Designing a nanobody against a DUF7742 domain-containing protein

The target was a DUF7742 domain-containing protein from Rhodobacterales, possibly just one domain of it: MRPVQLADLEIAARVVAAQPAPARRAMVKLLCDQADMADIYRLGCGLAHPKFGTGTLMSAAMKHPQPVKPATSEPAFLTSLALLCAHLGGITPVDM

The starting nanobody, numbered sequentially along its chain, was: QVQLVESGGGLVQAGDSLTLSCAASGRGFERKAFGWFRQHPGKEREFVASIIDRRGSTYYADSVKGRFTISRDDVKNMVYLQMNSLKPEDTAVYYCAAKWNLYDGDEGGYKMYWGQGTQVTVSS

Co-folded model of the target and the binder:
């Protein structure tokens, strides 16, 4: 995927937090894989991917239903942000 | 540096199967995403298939979905494209491509690495 900015993490974490807690790790992987797919597609064809965006995490996340604007201190958002950061850092999440 | 070498191209008849292989050299194979692209004579390169990681996240162009299968072997550092039910319209030069899944600083983590290509010709 293209370099991850803070705005990417915020938008992606809100999409992940909208999932039931058992599904959040799978959604993190899905968003990151879709961003990576769109980046490969862009670099190979010179075009944005019609389903997965432009190769940024934000553009992939924006293809999913957007939740209403939650507070940044919301436990679901913070947990989802932590899952995203662990995945992107190559760290296996501990059981919670 | 990443070096990619395709093999397995050739002349086949419509309806035949063919397996393309891509040997990747260099470190960090497991941290790379791979793709197959193809170029018909006089046309722009088009996407065929990609595999993001060893967990099997795969993506296909609509024109090959159900006929082609991409796979990877992280032990042998190989990427494969299984092509079934080949059609004359599949005739092209097929390219293996790779990129790092994450930004890797100044080492070219933003660019795609390409093989030299292998010719696939499908006759009627």
């Amino acid at each position: 995927m293209r370099p991850v900015q803070l705005a990417d993490l915020e938008i992606a974490a809100r999409v992940v937090a909208a999932q039931p807690a058992p599904a959040r790790r799978a959604m993190v992987k899905l968003l990151c894989d879709q961003a990576d797919m769109a980046d490969i597609y862009r670099l190979g064809c010179g075009l944005a991917h019609p389903k997965f965006g432009t190769g940024t995490l934000m553009s992939a996340a924006m293809k999913h239903p957007q939740p209403v604007k939650p507070a940044t201190s919301e436990p679901a958002f913070l947990t989802s942000l932590a899952l995203l950061c662990a995945h992107l850092g190559g760290i296996t999440p501990v059981d919670m | 540096q990443v070096q990619l070498v395709e093999s397995g191209g050739g002349l086949v008849q419509a309806g035949d199967s063919l397996t393309l292989s891509c040997a990747a050299s260099g470190r960090g194979f497991e941290r790379k995403a791979f793709g197959w692209f193809r170029q018909h004579p006089g046309k722009e390169r088009e996407f065929v298939a990609s595999i993001i990681d060893r967990r099997g996240s795969t993506y296909y162009a609509d024109s090959v979905k159900g006929r082609f299968t991409i796979s990877r072997d992280d032990v042998k550092n190989m990427v494969y494209l299984q092509m079934n039910s080949l059609k004359p319209e599949d005739t092209a030069v097929y390219y293996c491509a790779a990129k790092w899944n994450l930004y890797d600083g100044d080492e070219g983590g933003y660019k795609m690495y390409w093989g030299q290509g292998t010719q696939v010709t499908v006759s009627s």

Every structure and outcome here was predicted by computer, and nothing was measured in a lab.

The first step was D53W/N101Y, and predicted affinity was lower than for the parent (the best design so far, here the starting nanobody). In CDR2, D53 had formed a salt bridge with the target's K29, although it also sat near the like-charged D33. In CDR3, N101 had only grazed target M1 and D36. Neither new aromatic held a steady contact, and the pose shifted, loosening the binder's hold on target M37 and I40. Uncharged rings may have suited this charged patch poorly, but the two effects could not be separated. Both swaps were dropped.

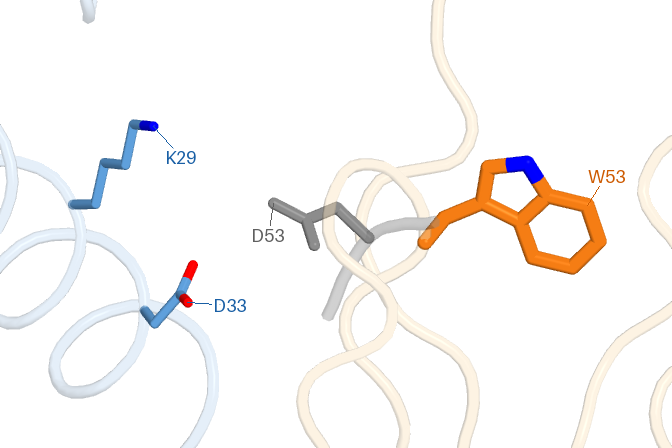
D53W beside target K29 and D33, with the old side chain in gray, the new one in orange and target residues in blue. Dashes in these pictures mark polar contacts in a single prediction; the text follows the consensus of the predictions, so the two can differ.

With F34D/R55E, predicted affinity stayed about the same. Binder position 34, in CDR1, went from no steady contact to brushing target I40. In CDR2, R55 had rested against target K29, and the glutamate added a salt bridge to that lysine. However, the pose moved, and binder K99 lost its packing on target D39 and I40. The gains and losses may have cancelled, and the parent stayed.

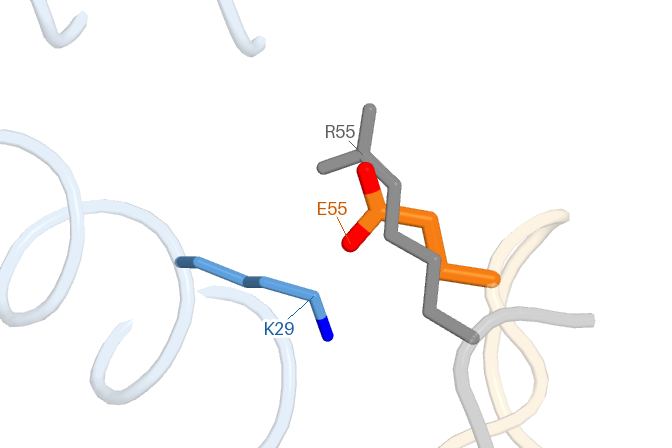
R55E and the target's K29.

Y103I/M112I, both in CDR3, also left predicted affinity about level. Y103 had lacked a steady partner, whereas I103 packed against target V4. M112 had covered target I40 and L43, but the shorter, branched isoleucine reached only L43. This looked like a trade of one hydrophobic contact for another, and it was not kept.

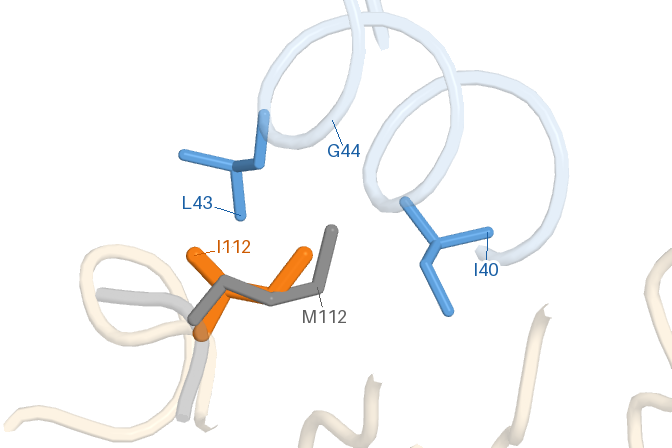
M112I near target I40, L43 and G44.

Next came L102Y, with no real change in predicted affinity. The CDR3 leucine had leaned on target L88, and the tyrosine lay against target M1 instead. Either nonpolar partner seemed to serve equally well, so the leucine remained.

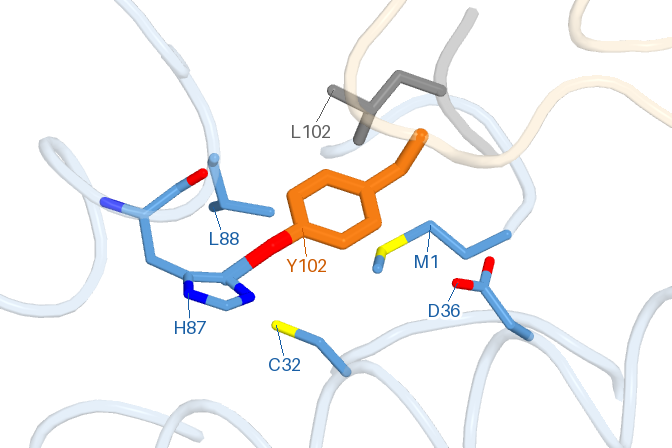
L102Y among target M1, C32, D36, H87 and L88.

For S57R/N101R, predicted affinity was higher. In CDR2, S57 had hydrogen-bonded to target K29 and D33, while the longer arginine packed along L30 and D33 and formed a salt bridge with D33. In CDR3, where N101 had hardly touched the target, R101 packed on D36, paired with the charges of D33 and D36, and made a backbone-to-backbone hydrogen bond with M1.

Those target aspartates lie a helical turn apart, forming an acidic patch that plausibly welcomed long, positive side chains. Because the arginines arrived together, neither could be given the credit alone. This design became the parent.

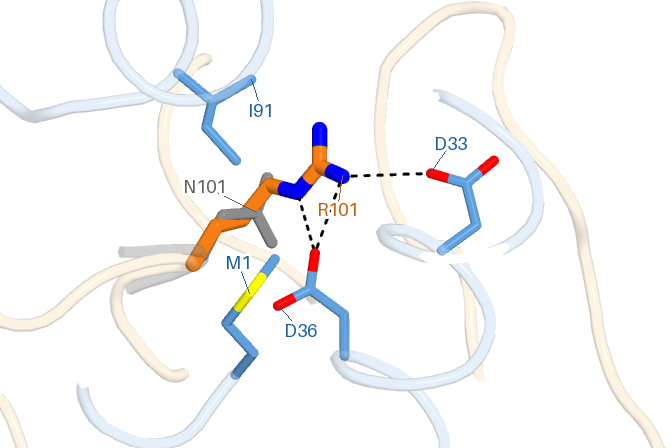
N101R with target M1, D33, D36 and I91.

G56Y followed, and predicted affinity was far lower. The CDR2 glycine had made only glancing contact with target K29. The variant had no reliable predicted pose, so there were no new contacts to inspect. Glycine needs little room and allows backbone angles that other residues resist, and the loop may have depended on either property. G56 stayed.

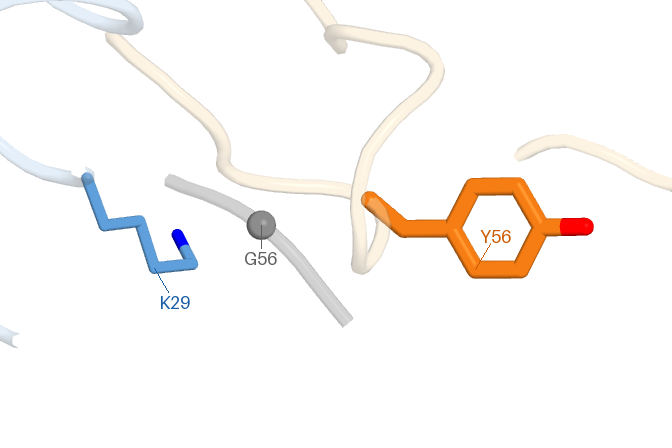
G56Y next to target K29.

M112I on its own gave about the same predicted affinity as the parent. Again the isoleucine kept target L43 and gave up I40. Elsewhere in CDR3, Y103 settled against target P3, and R101 lost its salt bridges to target D33 and D36. The swap was not adopted, though it suggested that those bridges were not essential.

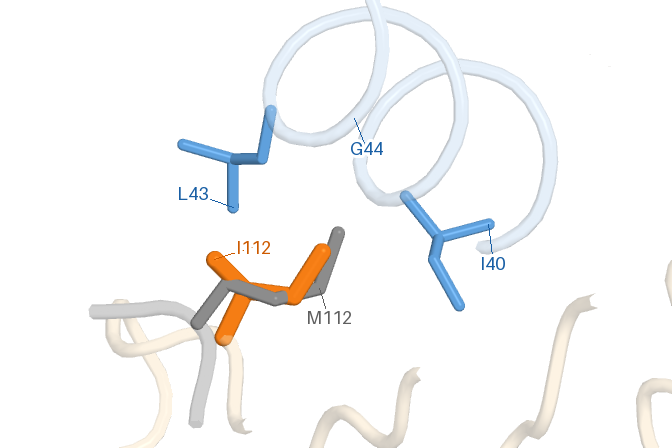
M112I alongside target I40, L43 and G44.

Predicted affinity was similarly unmoved by L102G. Removing the side chain cost the packing on target L88, but the glycine's backbone hydrogen-bonded to target M1 and D36. Once more, binder Y103 found target P3 while R101 let go of the aspartates. With leucine, tyrosine and glycine all tolerated, position 102 appeared undemanding, and the parent was retained.

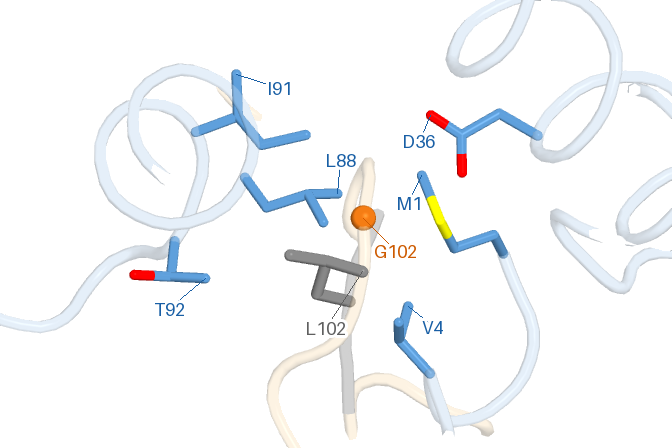
L102G surrounded by target M1, V4, D36, L88, I91 and T92.

The next step, K99Y in CDR3, raised predicted affinity. The lysine had packed on target D39, I40 and L43, with a salt bridge to D39. Tyrosine preserved that packing, extended it to D36, and hydrogen-bonded to both D39 and the backbone of M1. Nearby, binder K32 took up packing and a salt bridge with target D36, as R101 lost its hold on D33 and D36.

This part of the target mixes acidic and hydrophobic side chains. A ring with a hydroxyl can satisfy both kinds, which may be why it outdid a simple charge pair. Y99 was carried forward with the two arginines as the new parent.

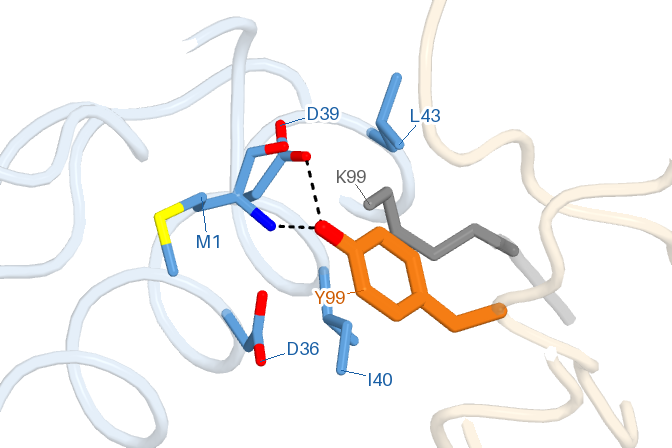
K99Y against target M1, D36, D39, I40 and L43.

After A33V, predicted affinity was much lower. In the parent, this CDR1 alanine only skimmed target I40. Valine packed against I40 properly, but in CDR2, I52 lost contact with target D36 and R57 with target L30. The branched side chain may have acted as a wedge where there was room for little more than a methyl group. The alanine was kept.

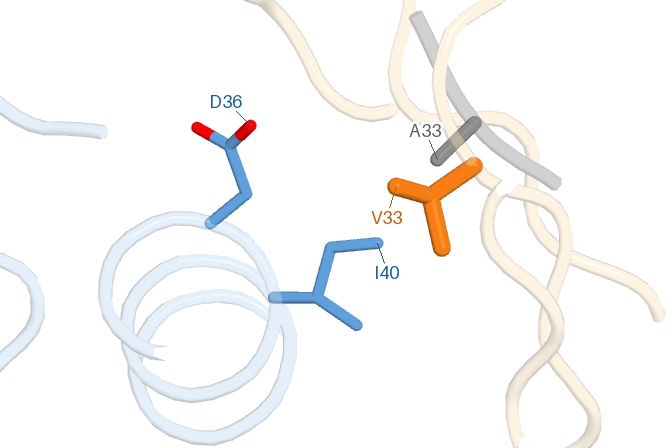
A33V close to target D36 and I40.

G105Y made little difference to predicted affinity. Neither residue at this CDR3 position touched the target steadily, which probably left room for the ring. Binder R57 lost its packing on target D33 and came near the like-charged K29, with no evident overall cost. The parent was unchanged.

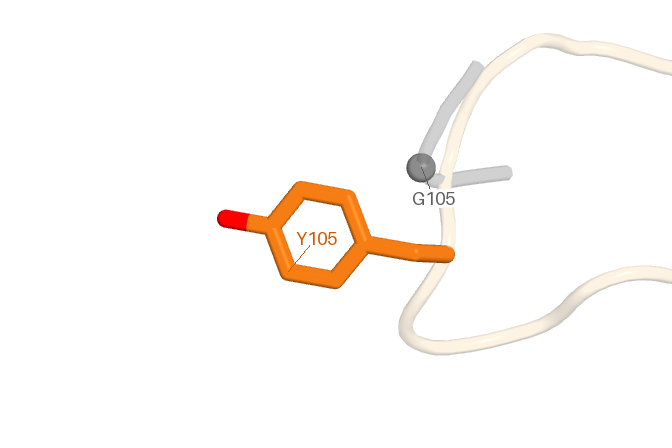
G105Y, with no target residue close enough to be drawn.

With Y99L/Y103I, predicted affinity fell far below the parent's. Leucine still packed on target D39, I40 and L43, but it lacked the tyrosine's hydrogen bonds to M1 and D39 and its contact with D36. Binder K32 also came away from target D36, and R57 stopped packing on D33. Position 103 had no steady contact before or after, making position 99 the likelier cause, though this step alone could not show that. Neither swap was kept.

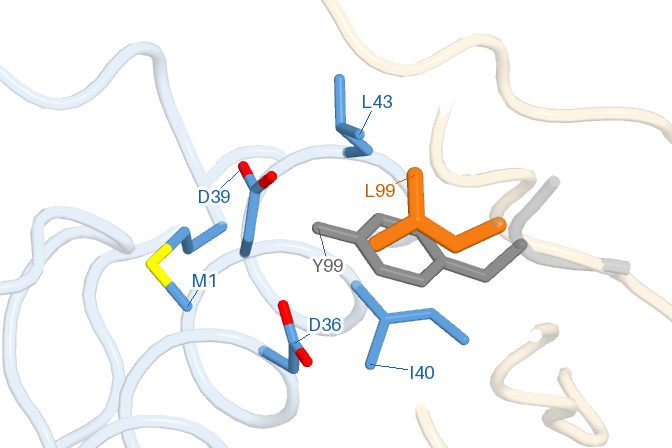
Y99L with target M1, D36, D39, I40 and L43.

R31D/A33V, both in CDR1, lowered predicted affinity sharply. Position 31 had no steady partner with either charge, and valine again pressed on target I40 where alanine had just grazed it. The pose shifted, bringing binder Y110 onto target M1 while separating K32 from target D36 and framework F47 from target M37. A33V had already caused a large drop alone, so it was probably enough to account for this one. The pair was discarded.

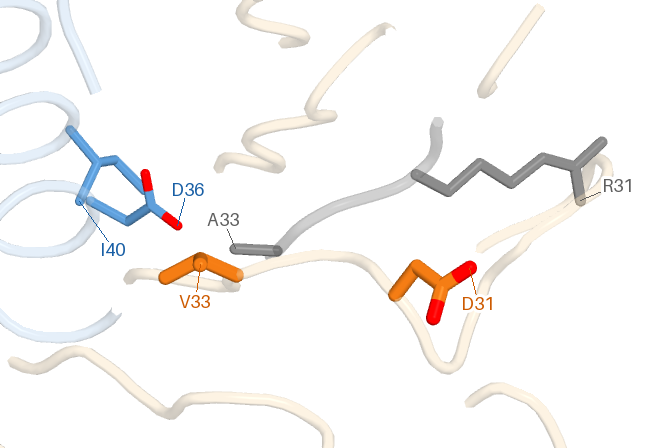
A33V and R31D, with target D36 and I40.

For K32Y/D53R, predicted affinity was about equal to the parent's. The tyrosine gave up the packing and salt bridge that K32 had made with target D36. At binder position 53, reversing the charge exchanged a bridge to target K29 for one to D33, which had been an unfavorable neighbor for the aspartate. Binder F37 and I52 also lost target C45 and D36, respectively. With opposite charges side by side on the target, position 53 could apparently pair with either. The parent stood.

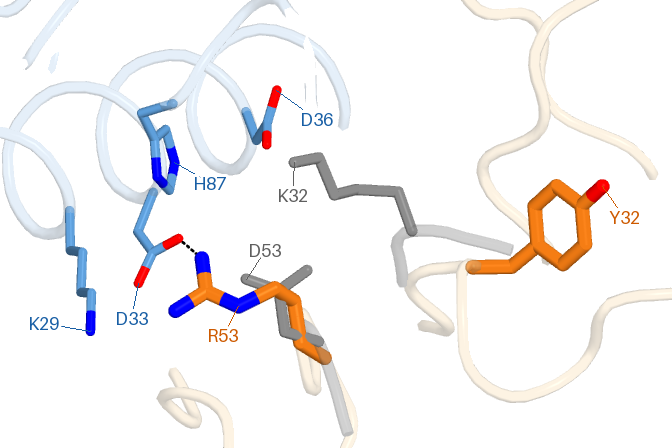
D53R and K32Y near target K29, D33, D36 and H87.

Then came R57N/Y59R in CDR2, for which predicted affinity was far lower. R57 had supplied packing on target L30 and D33 and a salt bridge to D33, while Y59 had rested on target M37 and F52. No trustworthy pose emerged for the variant. Asparagine is short and neutral, and arginine is a poor substitute for a ring on a hydrophobic surface, so either swap could have been responsible. Both were rejected.

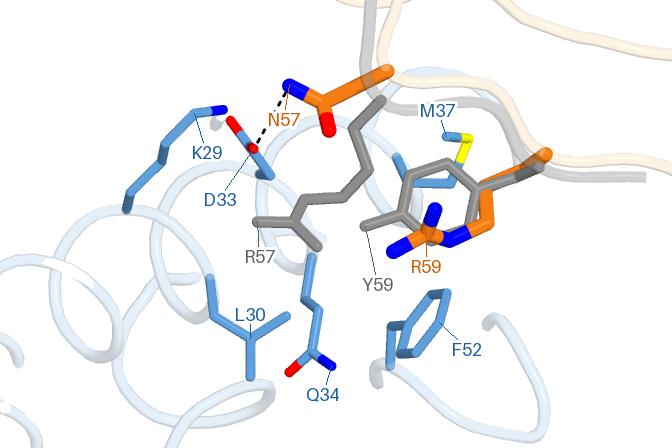
Y59R and R57N with target K29, L30, D33, Q34, M37 and F52.

Tried alone, Y103I left predicted affinity essentially unchanged. Neither side chain contacted the target steadily, although binder Y99 gained a hydrogen bond to target D36 and R57 drew near target K29. The swap was not kept, but it pointed to Y99L as the source of the large drop when the two had been combined.

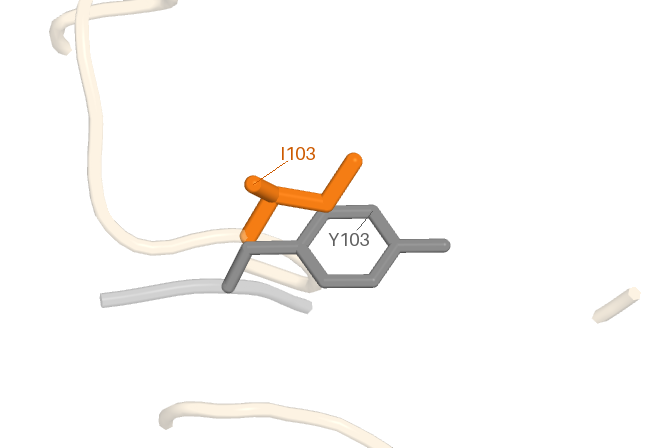
Y103I, which had no target residue near enough to show.

S50G/Y110Q produced no appreciable change in predicted affinity. At CDR2 position 50, serine and glycine both only brushed target M37. In CDR3, glutamine lost the faint contact Y110 had with target M1 and L43, and neighboring K111 packed on L43. Binder F37 slipped off target C45, and the bridge from K32 to target D36 disappeared, again without apparent penalty. The parent was retained.

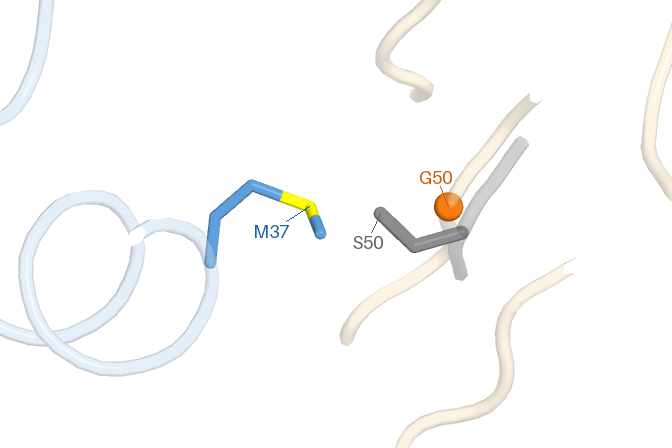
S50G beside target M37.

With Y99R, predicted affinity was far lower. Arginine packed on target D36, I40 and L43, formed salt bridges with D36 and D39, and hydrogen-bonded to the backbone of D36. It lacked the tyrosine's bond to the M1 backbone and its packing on D39. Elsewhere, binder S50 gained target I40, while K32 lost target D36 and I52 lost target D33. The contacts did not fully explain so large a drop. Since lysine and leucine had also trailed tyrosine, the site seemed to favor a rigid ring with a polar tip over charge or hydrophobicity alone. Y99 stayed.

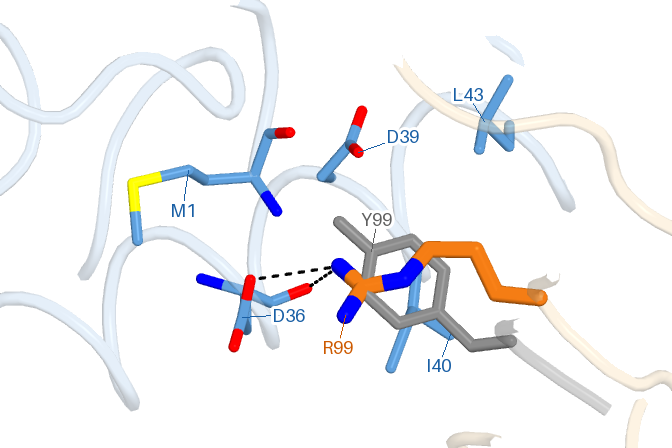
Y99R amid target M1, D36, D39, I40 and L43.

The best design overall was S57R/K99Y/N101R, with far higher predicted affinity than the start and a confidently modelled interface: QVQLVESGGGLVQAGDSLTLSCAASGRGFERKAFGWFRQHPGKEREFVASIIDRRGRTYYADSVKGRFTISRDDVKNMVYLQMNSLKPEDTAVYYCAAYWRLYDGDEGGYKMYWGQGTQVTVSS

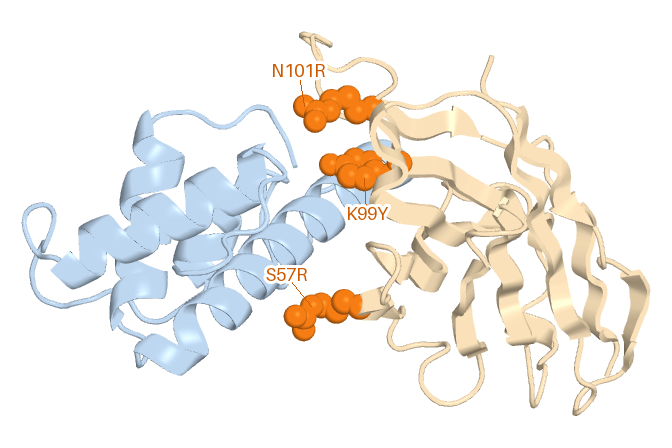
The whole final complex, with the target in pale blue, the binder in pale orange and the side chains that differed from the start as orange spheres.

The predictions favored a binder that covered the target's helical surface from K29 to C45, matching each part's chemistry. The hydrophobic part was met by large side chains, with framework F37, F47 and W114 together covering target M37, I40, Y41, G44 and C45, and R45 hydrogen-bonding to the G44 backbone. These framework residues were never swapped, so their role was inferred from contacts alone. Binder I52 and Y59 added packing around target M37, and M112, where isoleucine was also tolerated, lay on target I40 and L43.

On the acidic part, the clearest predicted preference was for tyrosine at binder position 99, packing across target D36, D39, I40 and L43 while hydrogen-bonding to D39 and M1. Arginines at binder positions 57 and 101 were favored as a pair, although only R57 kept its salt bridge to target D33 in the final model. A charged residue at position 53 suited target K29 or D33, while binder positions 102, 103 and 105 offered little to gain.

The predictions argued against enlarging binder A33 or G56, replacing Y99 with leucine or arginine, giving up R57 and Y59 together, or putting aromatics at both 53 and 101. An extra contact or salt bridge was no guarantee of higher predicted affinity, and the favored side chains appeared to be those that fitted without displacing the rest of the interface.